An arginine on a loop of the target, antibiotic biosynthesis monooxygenase from an Acetobacteraceae bacterium, meets aromatic rings from one helix of a 92-residue minibinder and an aspartate from another. Every structure and outcome described here is a model's prediction, not an experimental measurement.

Target sequence: MKKIIRFAFSALFLATSTSALFVEAEAGPVAQREEQLTTVPTSKSLYAQITALPGHADEVAKLLSDLAKEIRAERGCVSFMVFRLADDPNVFHIDETYYDEAAFQAHIATEHGRKFNEAIKPLVKGGKSELFFVTPVTD

Starting binder: SIMSIEELKREALRIIRNIANNMSSKDEILSSIKRMRILVYEYFRQHEDDDDEEDDRIVDSLNDKIMALYDAFAGGDDLSDIIDEIIKDLQQ

This is the structural model for those sequences.
């Protein structure tokens, strides 16, 4: 149970920190730094869960492996990692982070995403992935 | 301010050298890959209306190699040849 939560926090924190550091590393005069900081995008993070129907887990794993290469090639994808649950190899957990909302909208509009969603319909419980959008827990 | 291609190369080189020098935890390597992906995305976003084909070609080539690095990392493959190739390109 807590394994998934720990991975989620790690990925989300890293994406947020990297965006902030990138803005500061680009900073010039103080005024330019302040302007750059006010335009720093807010990352879009989510988890997906896919449960393969009996006998279909290896096919779902292959489809996810091929999809991951396509999604990582999207300019706006910060990270896309596919895992199988250690206690149930039919269940896949996907950790996704996109640069901002515009990057996420571009992602959901892709043809490779549409094709994947069609391909998994007969292979997975409920005919689709389940999505869980997340925000960081701050002090 | 708008990031120049020279600033992009300098920051990417700093990041990739941290991977090479630390050879370290998977978390640190993944962090550096994500930083480079964010760096390249920000460059393209800032230059959306700027049509310098040569600079775009250079940054597209860098992006392809960062993607290859990420795929090798995700697959548990050796990273050294890809890292060396990226460093070589950034020093040109």

That arginine is the target's Arg75. Its loop runs between a helix bearing Arg72 and Ala73 and a strand spanning Val78 to Met81, with Tyr99 nearby. The binder covers this surface with helices 2 and 3. Each round makes substitutions in the working design, the best binder so far, and is judged against it.

Binder Phe44, in helix 2, rests against target Arg75. Is complex formation favoured or disfavoured by p.Phe44Leu?

Prediction: Disfavoured. The variant cannot be placed reliably on the target, and Phe44 stays. A flat ring probably supports the arginine better than a branched side chain does.

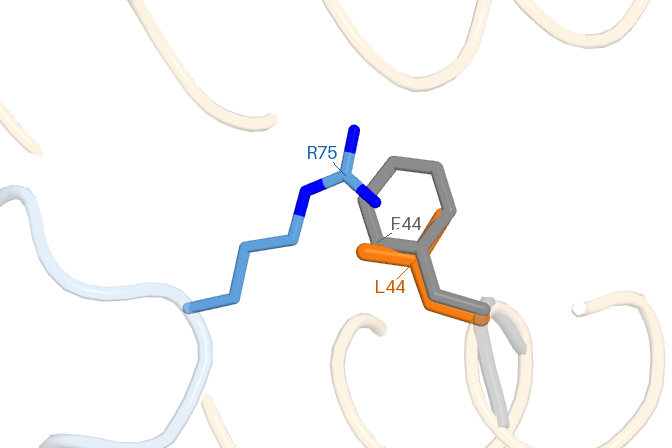
The p.Phe44Leu substitution is overlaid on the earlier pose beside target Arg75, with the old side chain gray, the new one orange and the target blue. In every panel, a dashed line is a polar contact in that particular model; the discussion ignores those that don't recur across predictions.

Binder Tyr70, in helix 3, touches target Arg72, Ser79 and Met81 and hydrogen-bonds to the backbone of Phe80. Can you tell whether the p.Tyr70His variant loses or gains affinity?

Prediction: It gains a great deal of computed affinity, and His70 joins the working design. Histidine keeps the same partners, while the pose shifts and binder Phe73 reaches target Met81. The shorter ring may let the helix settle better while preserving the hydrogen bond.

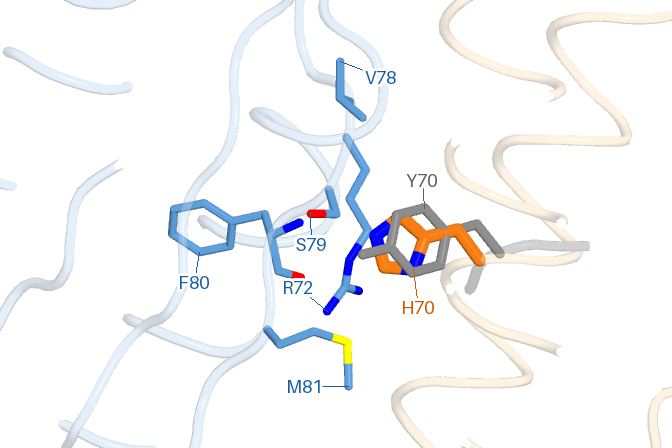
The p.Tyr70His substitution is shown with target Arg72 and Val78 to Met81.

Binder Leu8, in helix 1, has no lasting target contact, and Arg45, in helix 2, grazes target Tyr99. What is the net effect on binding of p.Leu8Ala with p.Arg45Pro?

Prediction: A large net loss in modelled binding, and both are dropped. No dependable pose emerges. Proline may disrupt helix 2 and alanine may weaken the binder's core, but their effects cannot be separated.

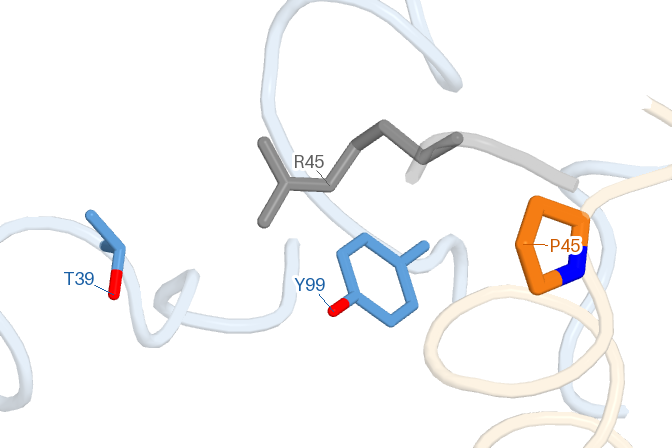
The p.Arg45Pro substitution is overlaid on the earlier pose near target Thr39 and Tyr99.

Binder Lys34, in helix 2, lies against target Val78 and Ser79. Weaker or stronger: the binder with p.Lys34Leu?

Prediction: Far weaker in the model, so Lys34 stays. The variant's placement is uncertain. Lysine's flexible stem can lie along the strand with its charged tip in water, an arrangement leucine probably cannot copy.

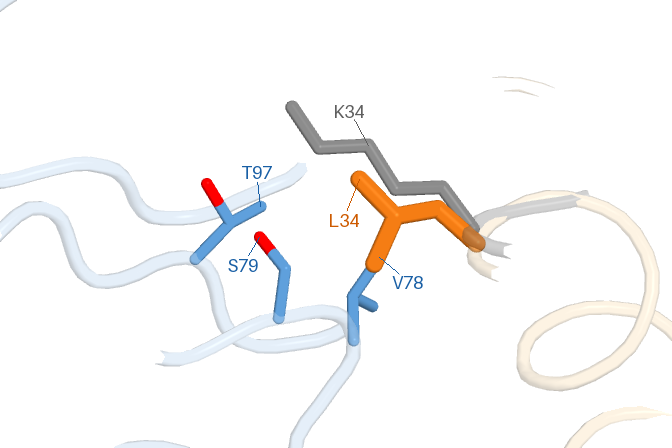
The p.Lys34Leu substitution is overlaid on the earlier pose near target Val78, Ser79 and Thr97.

Binder Leu30, in helix 2, only brushes target Ser79. Would you expect p.Leu30Pro to loosen the binder's hold?

Prediction: Yes, the predicted hold loosens greatly, and Leu30 is kept. Pro30 finds no lasting partner, and the shifted pose loses both the salt bridge from binder Asp60 to target Arg75 and the contact of binder His70 with target Met81. Proline lacks a backbone amide hydrogen and may distort this helix.

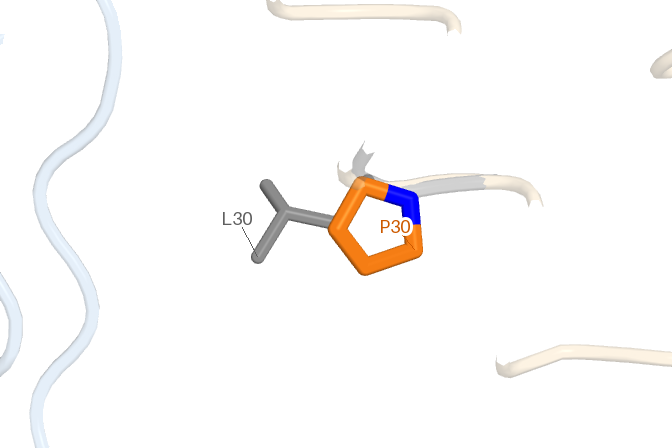
The p.Leu30Pro substitution is shown in the new pose, with no target residue near enough to draw.

Binder His70 sits against target Arg72, Ser79 and Met81 and bonds to the Phe80 backbone. Is the p.His70Asn variant likely to gain or lose affinity?

Prediction: Likely to lose much of its modelled affinity, so His70 remains. No trustworthy pose is found. Asparagine can also form hydrogen bonds, but may lack the reach and packing surface of a ring.

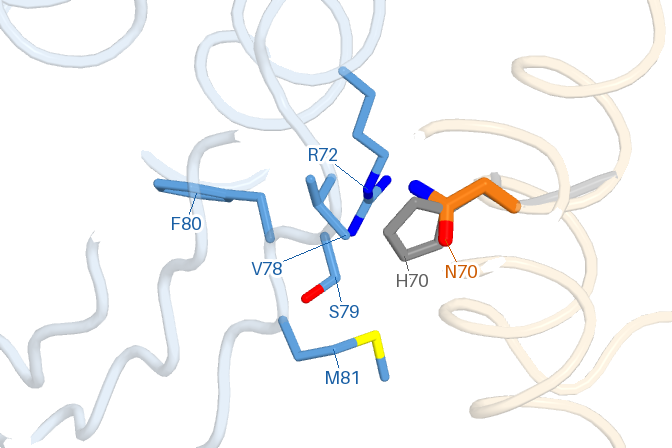
The p.His70Asn substitution is overlaid on the earlier pose with target Arg72 and Val78 to Met81.

Binder Arg45 makes only glancing contact with target Tyr99. Is complex formation favoured or disfavoured by p.Arg45Thr?

Prediction: Neither; formation is about the same, and Arg45 stays. Thr45 grazes target Ile5 in a shifted pose. Binder Leu30 takes over from His70 against target Met81, and binder Glu42 leans on target Tyr99. The arginine appears dispensable in this design.

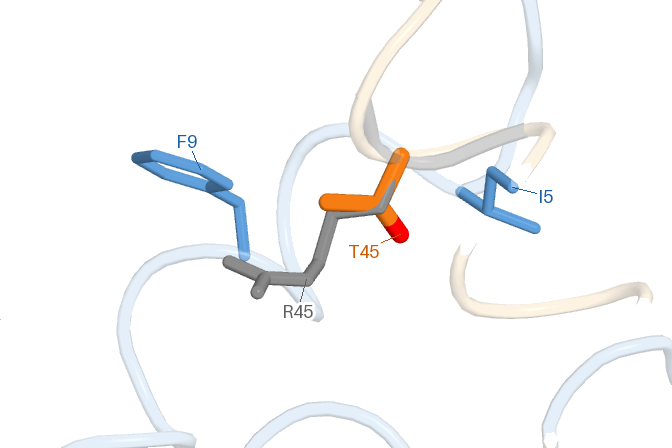
The p.Arg45Thr substitution is shown in the new pose with target Ile5 and Phe9.

Binder Ile15, in helix 1, has no consistent contact with the target. Does the p.Ile15Leu variant lose or gain affinity relative to the working design?

Prediction: It gains predicted affinity, and Leu15 is carried forward. The leucine only skims target Thr38, but the pose moves. Binder Met3, Leu30 and Arg37 gain packing against target Leu37, Met81 and Cys77 respectively, while binder His70 leaves Met81. The benefit is probably indirect, perhaps through how the helices fit together.

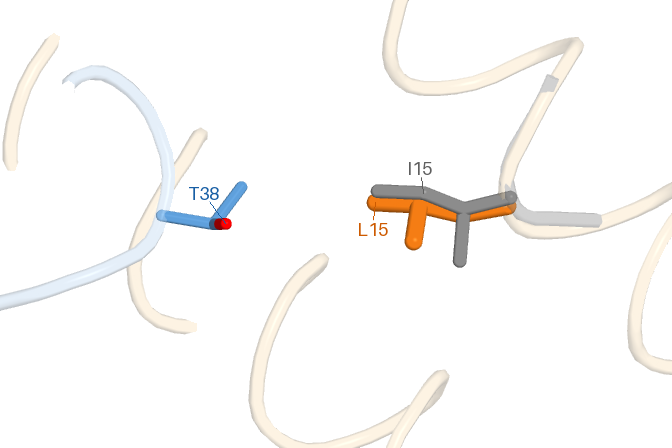
The p.Ile15Leu substitution is shown in the new pose with target Thr38.

Binder Ile38, in helix 2, now nestles against target Thr38, Val40 and Val78. What is the net effect on binding of p.Ile38Met?

Prediction: A net loss in computed binding, so Ile38 stays. Methionine touches target Val78 and Tyr99. As the pose shifts, binder Met3 leaves target Leu37 and binder Glu7 loses a salt bridge to target Arg33. The stiffer, branched isoleucine may fit this nonpolar patch better.

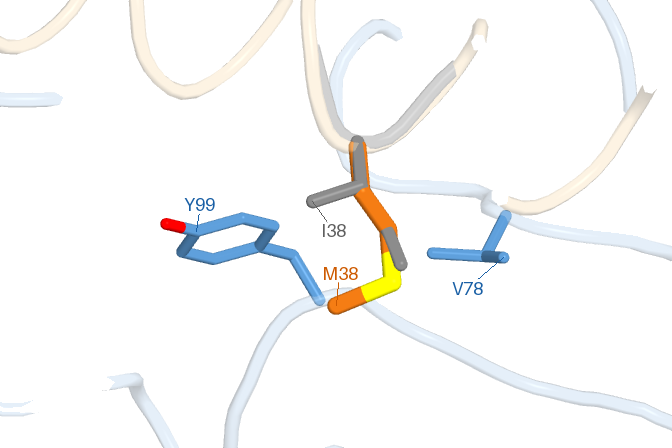
The p.Ile38Met substitution is shown in the new pose with target Val78 and Tyr99.

Binder Ile2, in the loop that begins the chain, lightly touches target Arg33. Weaker or stronger: the binder with p.Ile2Asp?

Prediction: Neither, and Ile2 is retained. Asp2 also just grazes Arg33, although the pose shifts and binder Ser1 gains a backbone hydrogen bond to that residue. Opposite charges on a presumably mobile end need not form a useful salt bridge.

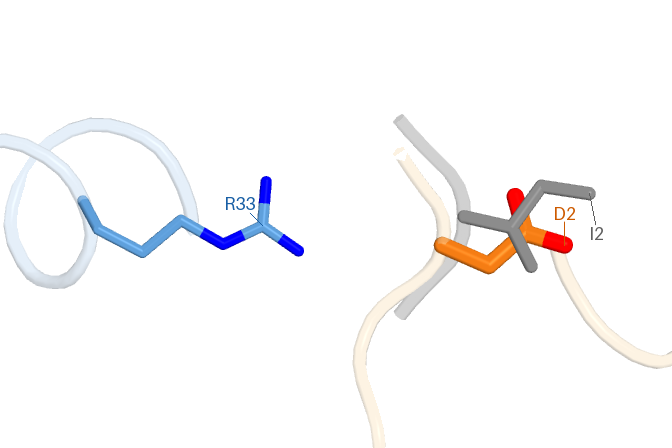
The p.Ile2Asp substitution is shown with target Arg33.

Binder Glu7, in helix 1, forms a salt bridge with target Arg33. Would you expect p.Glu7Tyr to loosen the binder's hold?

Prediction: No, the modelled hold is about the same, and Glu7 stays. Tyr7 has no stable partner. In the altered pose, binder Met3 leaves target Leu37 and binder Glu11 moves away from target Glu34. Relief of that like-charge pairing may offset the losses, or these contacts may simply matter little.

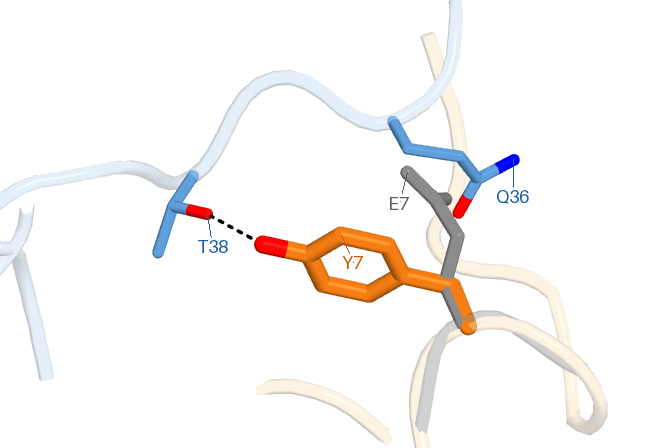
The p.Glu7Tyr substitution is shown in the new pose with target Gln36 and Thr38.

Binder Arg37, in helix 2, hydrogen-bonds to the target backbone at Arg72, Glu74 and Cys77 and lies against Cys77 and Val78, while binder Glu7 pairs with target Arg33. Is a variant with p.Glu7Asp and p.Arg37Lys likely to gain or lose affinity?

Prediction: Likely to lose affinity in the model, and neither is adopted. Asp7 keeps the salt bridge, but Lys37 only skims the loop. The shifted binder brings Tyr41 and Arg45 onto target Phe9 and takes Leu30 off target Met81. The lost backbone bonds are a plausible cause, though neither substitution is tested alone.

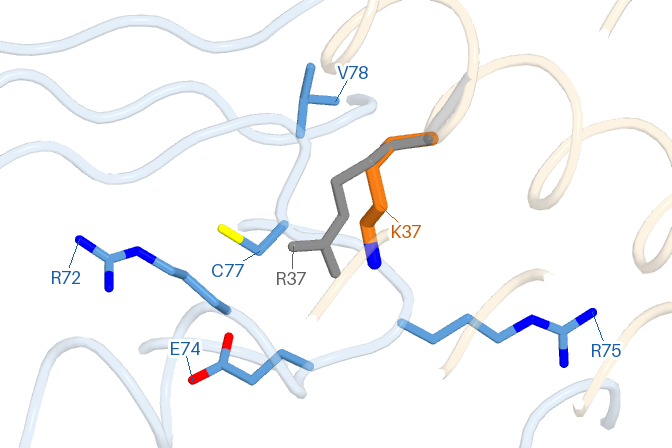
The p.Arg37Lys substitution is shown in the new pose with target Arg72, Glu74, Arg75, Cys77 and Val78.

Binder Arg14, in helix 1, forms a salt bridge with target Glu34, and binder Arg35, in helix 2, hydrogen-bonds to target Thr38. Is complex formation favoured or disfavoured by p.Arg14Gly with p.Arg35Gln?

Prediction: Neither; formation is essentially unaffected, and the working design stands. Neither new residue holds a target contact, and the shifted binder also lets go of target Leu37 and the Arg33 salt bridge. This outlying stretch of the target seems to contribute little.

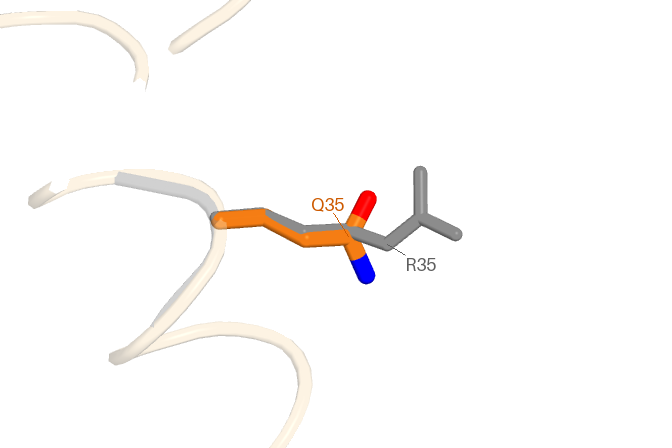
The p.Arg35Gln substitution is shown in the new pose, with no target residue near enough to draw.

Binder His70 currently touches target Arg72 and Ser79 and bonds to the Phe80 backbone. Can you tell whether the p.His70Trp variant loses or gains affinity?

Prediction: It loses predicted affinity heavily, and His70 stays. The model settles on no reliable arrangement. Tryptophan is probably too bulky, which fits histidine's advantage over the larger tyrosine.

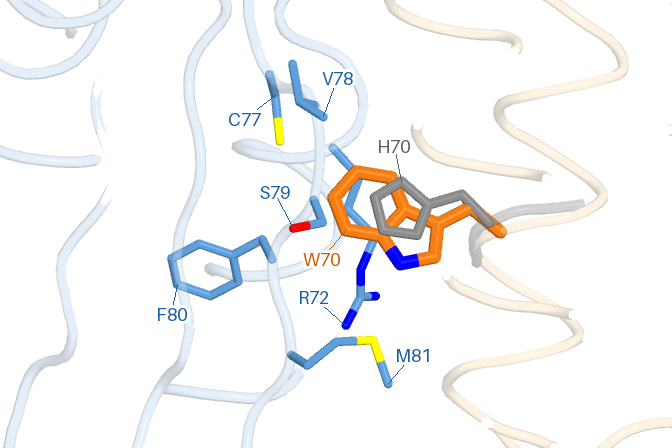
The p.His70Trp substitution is overlaid on the earlier pose with target Arg72 and Cys77 to Met81.

In helix 3, binder Val59 has no persistent target contact, and Met67 rests on target Ala73. What is the net effect on binding of p.Val59Ala with p.Met67Val?

Prediction: A net gain in computed binding, and both enter the working design. Ala59 remains without a partner, while Val67 touches target Arg72 and Ala73. The pose shifts so that binder Arg45 packs against and hydrogen-bonds to target Tyr99, while binder Met3 and Glu11 leave target Leu37 and Glu34. Compact valine may suit the target helix, but either substitution could be responsible.

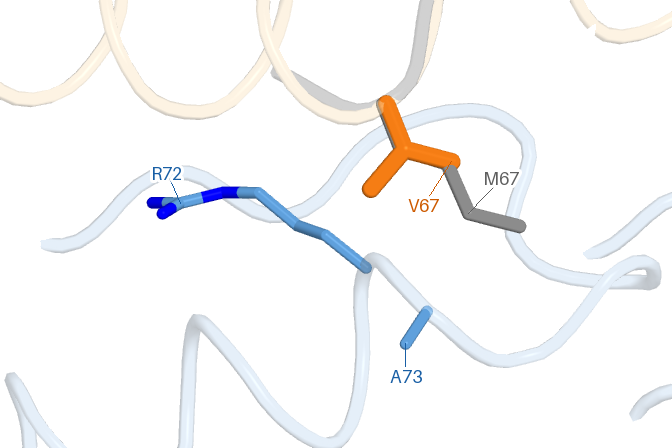
The p.Met67Val substitution is shown in the new pose with target Arg72 and Ala73.

Binder Tyr41, in helix 2, covers target Arg75, Gly76 and Tyr99, while binder Glu48, in a loop, has no regular partner. Weaker or stronger: the binder with p.Tyr41Phe and p.Glu48Ser?

Prediction: Neither, so the pair is left out. Phe41 keeps the same contacts and Ser48 gains none. With a shift in pose, the binder's first residues pick up contacts with target Arg33 and Leu37, while binder Arg45 loses its hydrogen bond to Tyr99. The ring at 41 seems to matter more than its hydroxyl.

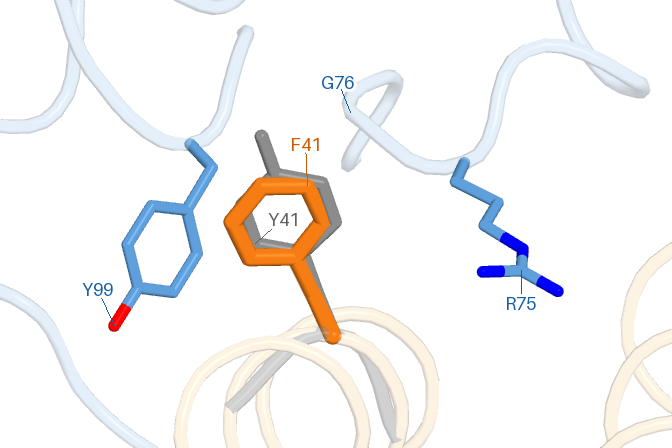
The p.Tyr41Phe substitution is shown in the new pose with target Arg75, Gly76 and Tyr99.

Binder Arg37 still bonds to the target backbone at Arg72, Glu74 and Cys77, and binder Phe44 lies against target Arg75. Would you expect p.Arg37Lys with p.Phe44Tyr to loosen the hold?

Prediction: No, the expected hold hardly changes, and neither is kept. Here Lys37 hydrogen-bonds to the backbone of target Glu74 and Arg75, and Tyr44 stays against Arg75. The pose shifts, with binder His70 replacing Leu30 on target Met81. Lysine may be tolerable when it reaches the backbone, though both the working design and the accompanying substitution differ from its earlier round.

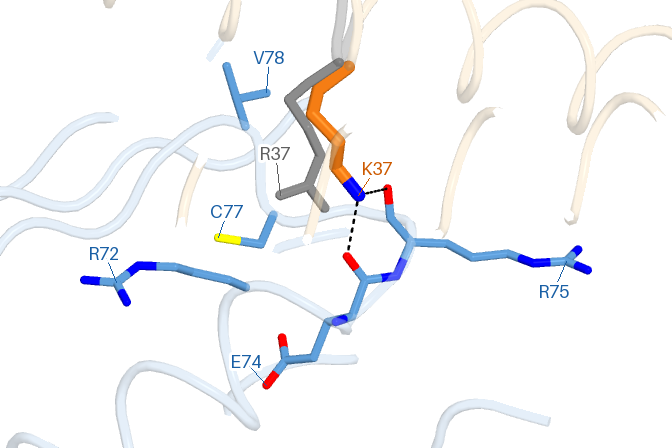
The p.Arg37Lys substitution is shown with target Arg72, Glu74, Arg75, Cys77 and Val78.

Binder Asp71, in helix 3, forms a salt bridge with target Arg72. Is the p.Asp71Gln variant likely to gain or lose affinity?

Prediction: Likely neither; modelled affinity holds, and Asp71 stays. Gln71 lies against target Lys69 and Arg72, hydrogen-bonding to Arg72 and the Lys69 backbone. The shifted pose loses the hydrogen bond from binder Arg45 to target Tyr99. Neutral polar contacts apparently can stand in for the charge pair.

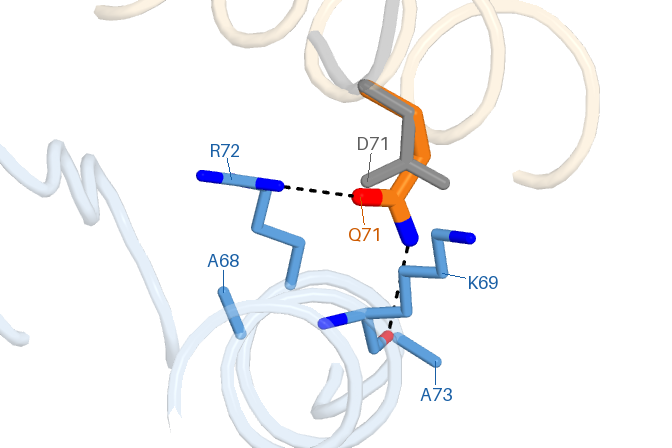
The p.Asp71Gln substitution is shown in the new pose with target Ala68, Lys69, Arg72 and Ala73.

The best design overall carries p.Ile15Leu, p.Val59Ala, p.Met67Val and p.Tyr70His. It is predicted to bind far better than the starting binder, and its interface is modelled with confidence.

Final binder: SIMSIEELKREALRLIRNIANNMSSKDEILSSIKRMRILVYEYFRQHEDDDDEEDDRIADSLNDKIVALHDAFAGGDDLSDIIDEIIKDLQQ

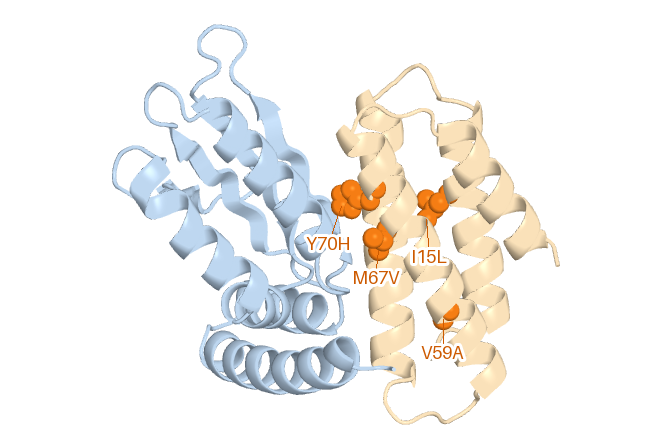
The final complex shows the target in pale blue and the binder in pale orange, with side chains that differ from the start as orange spheres.

The predictions favour a binder whose helices 2 and 3 cover target Arg72 to Met81, together with Tyr99. The sharpest preference is at binder position 70, where histidine offers a compact ring and a hydrogen bond to the target's Phe80 backbone; tyrosine, tryptophan and asparagine all fare far worse. Elsewhere on helix 3, Asp60 pairs with target Arg75, aspartate or glutamine at 71 engages target Arg72, and Phe73 and Ala74 meet target Met81. Val67, against the target helix, is favoured in combination with Ala59.

On helix 2, the predictions favour lysine at 34 and isoleucine at 38 against target Val78, a donor at 37 that reaches the loop backbone, most consistently arginine, and aromatic rings at 41 and 44 beside target Arg75. Leucine at 15 seems to help indirectly, whereas contacts with target Arg33 to Thr38 often come and go with little effect. The changes to avoid, on these predictions, are proline within helix 2, leucine at 34 or 44, methionine at 38, and a bulkier or ringless replacement for His70.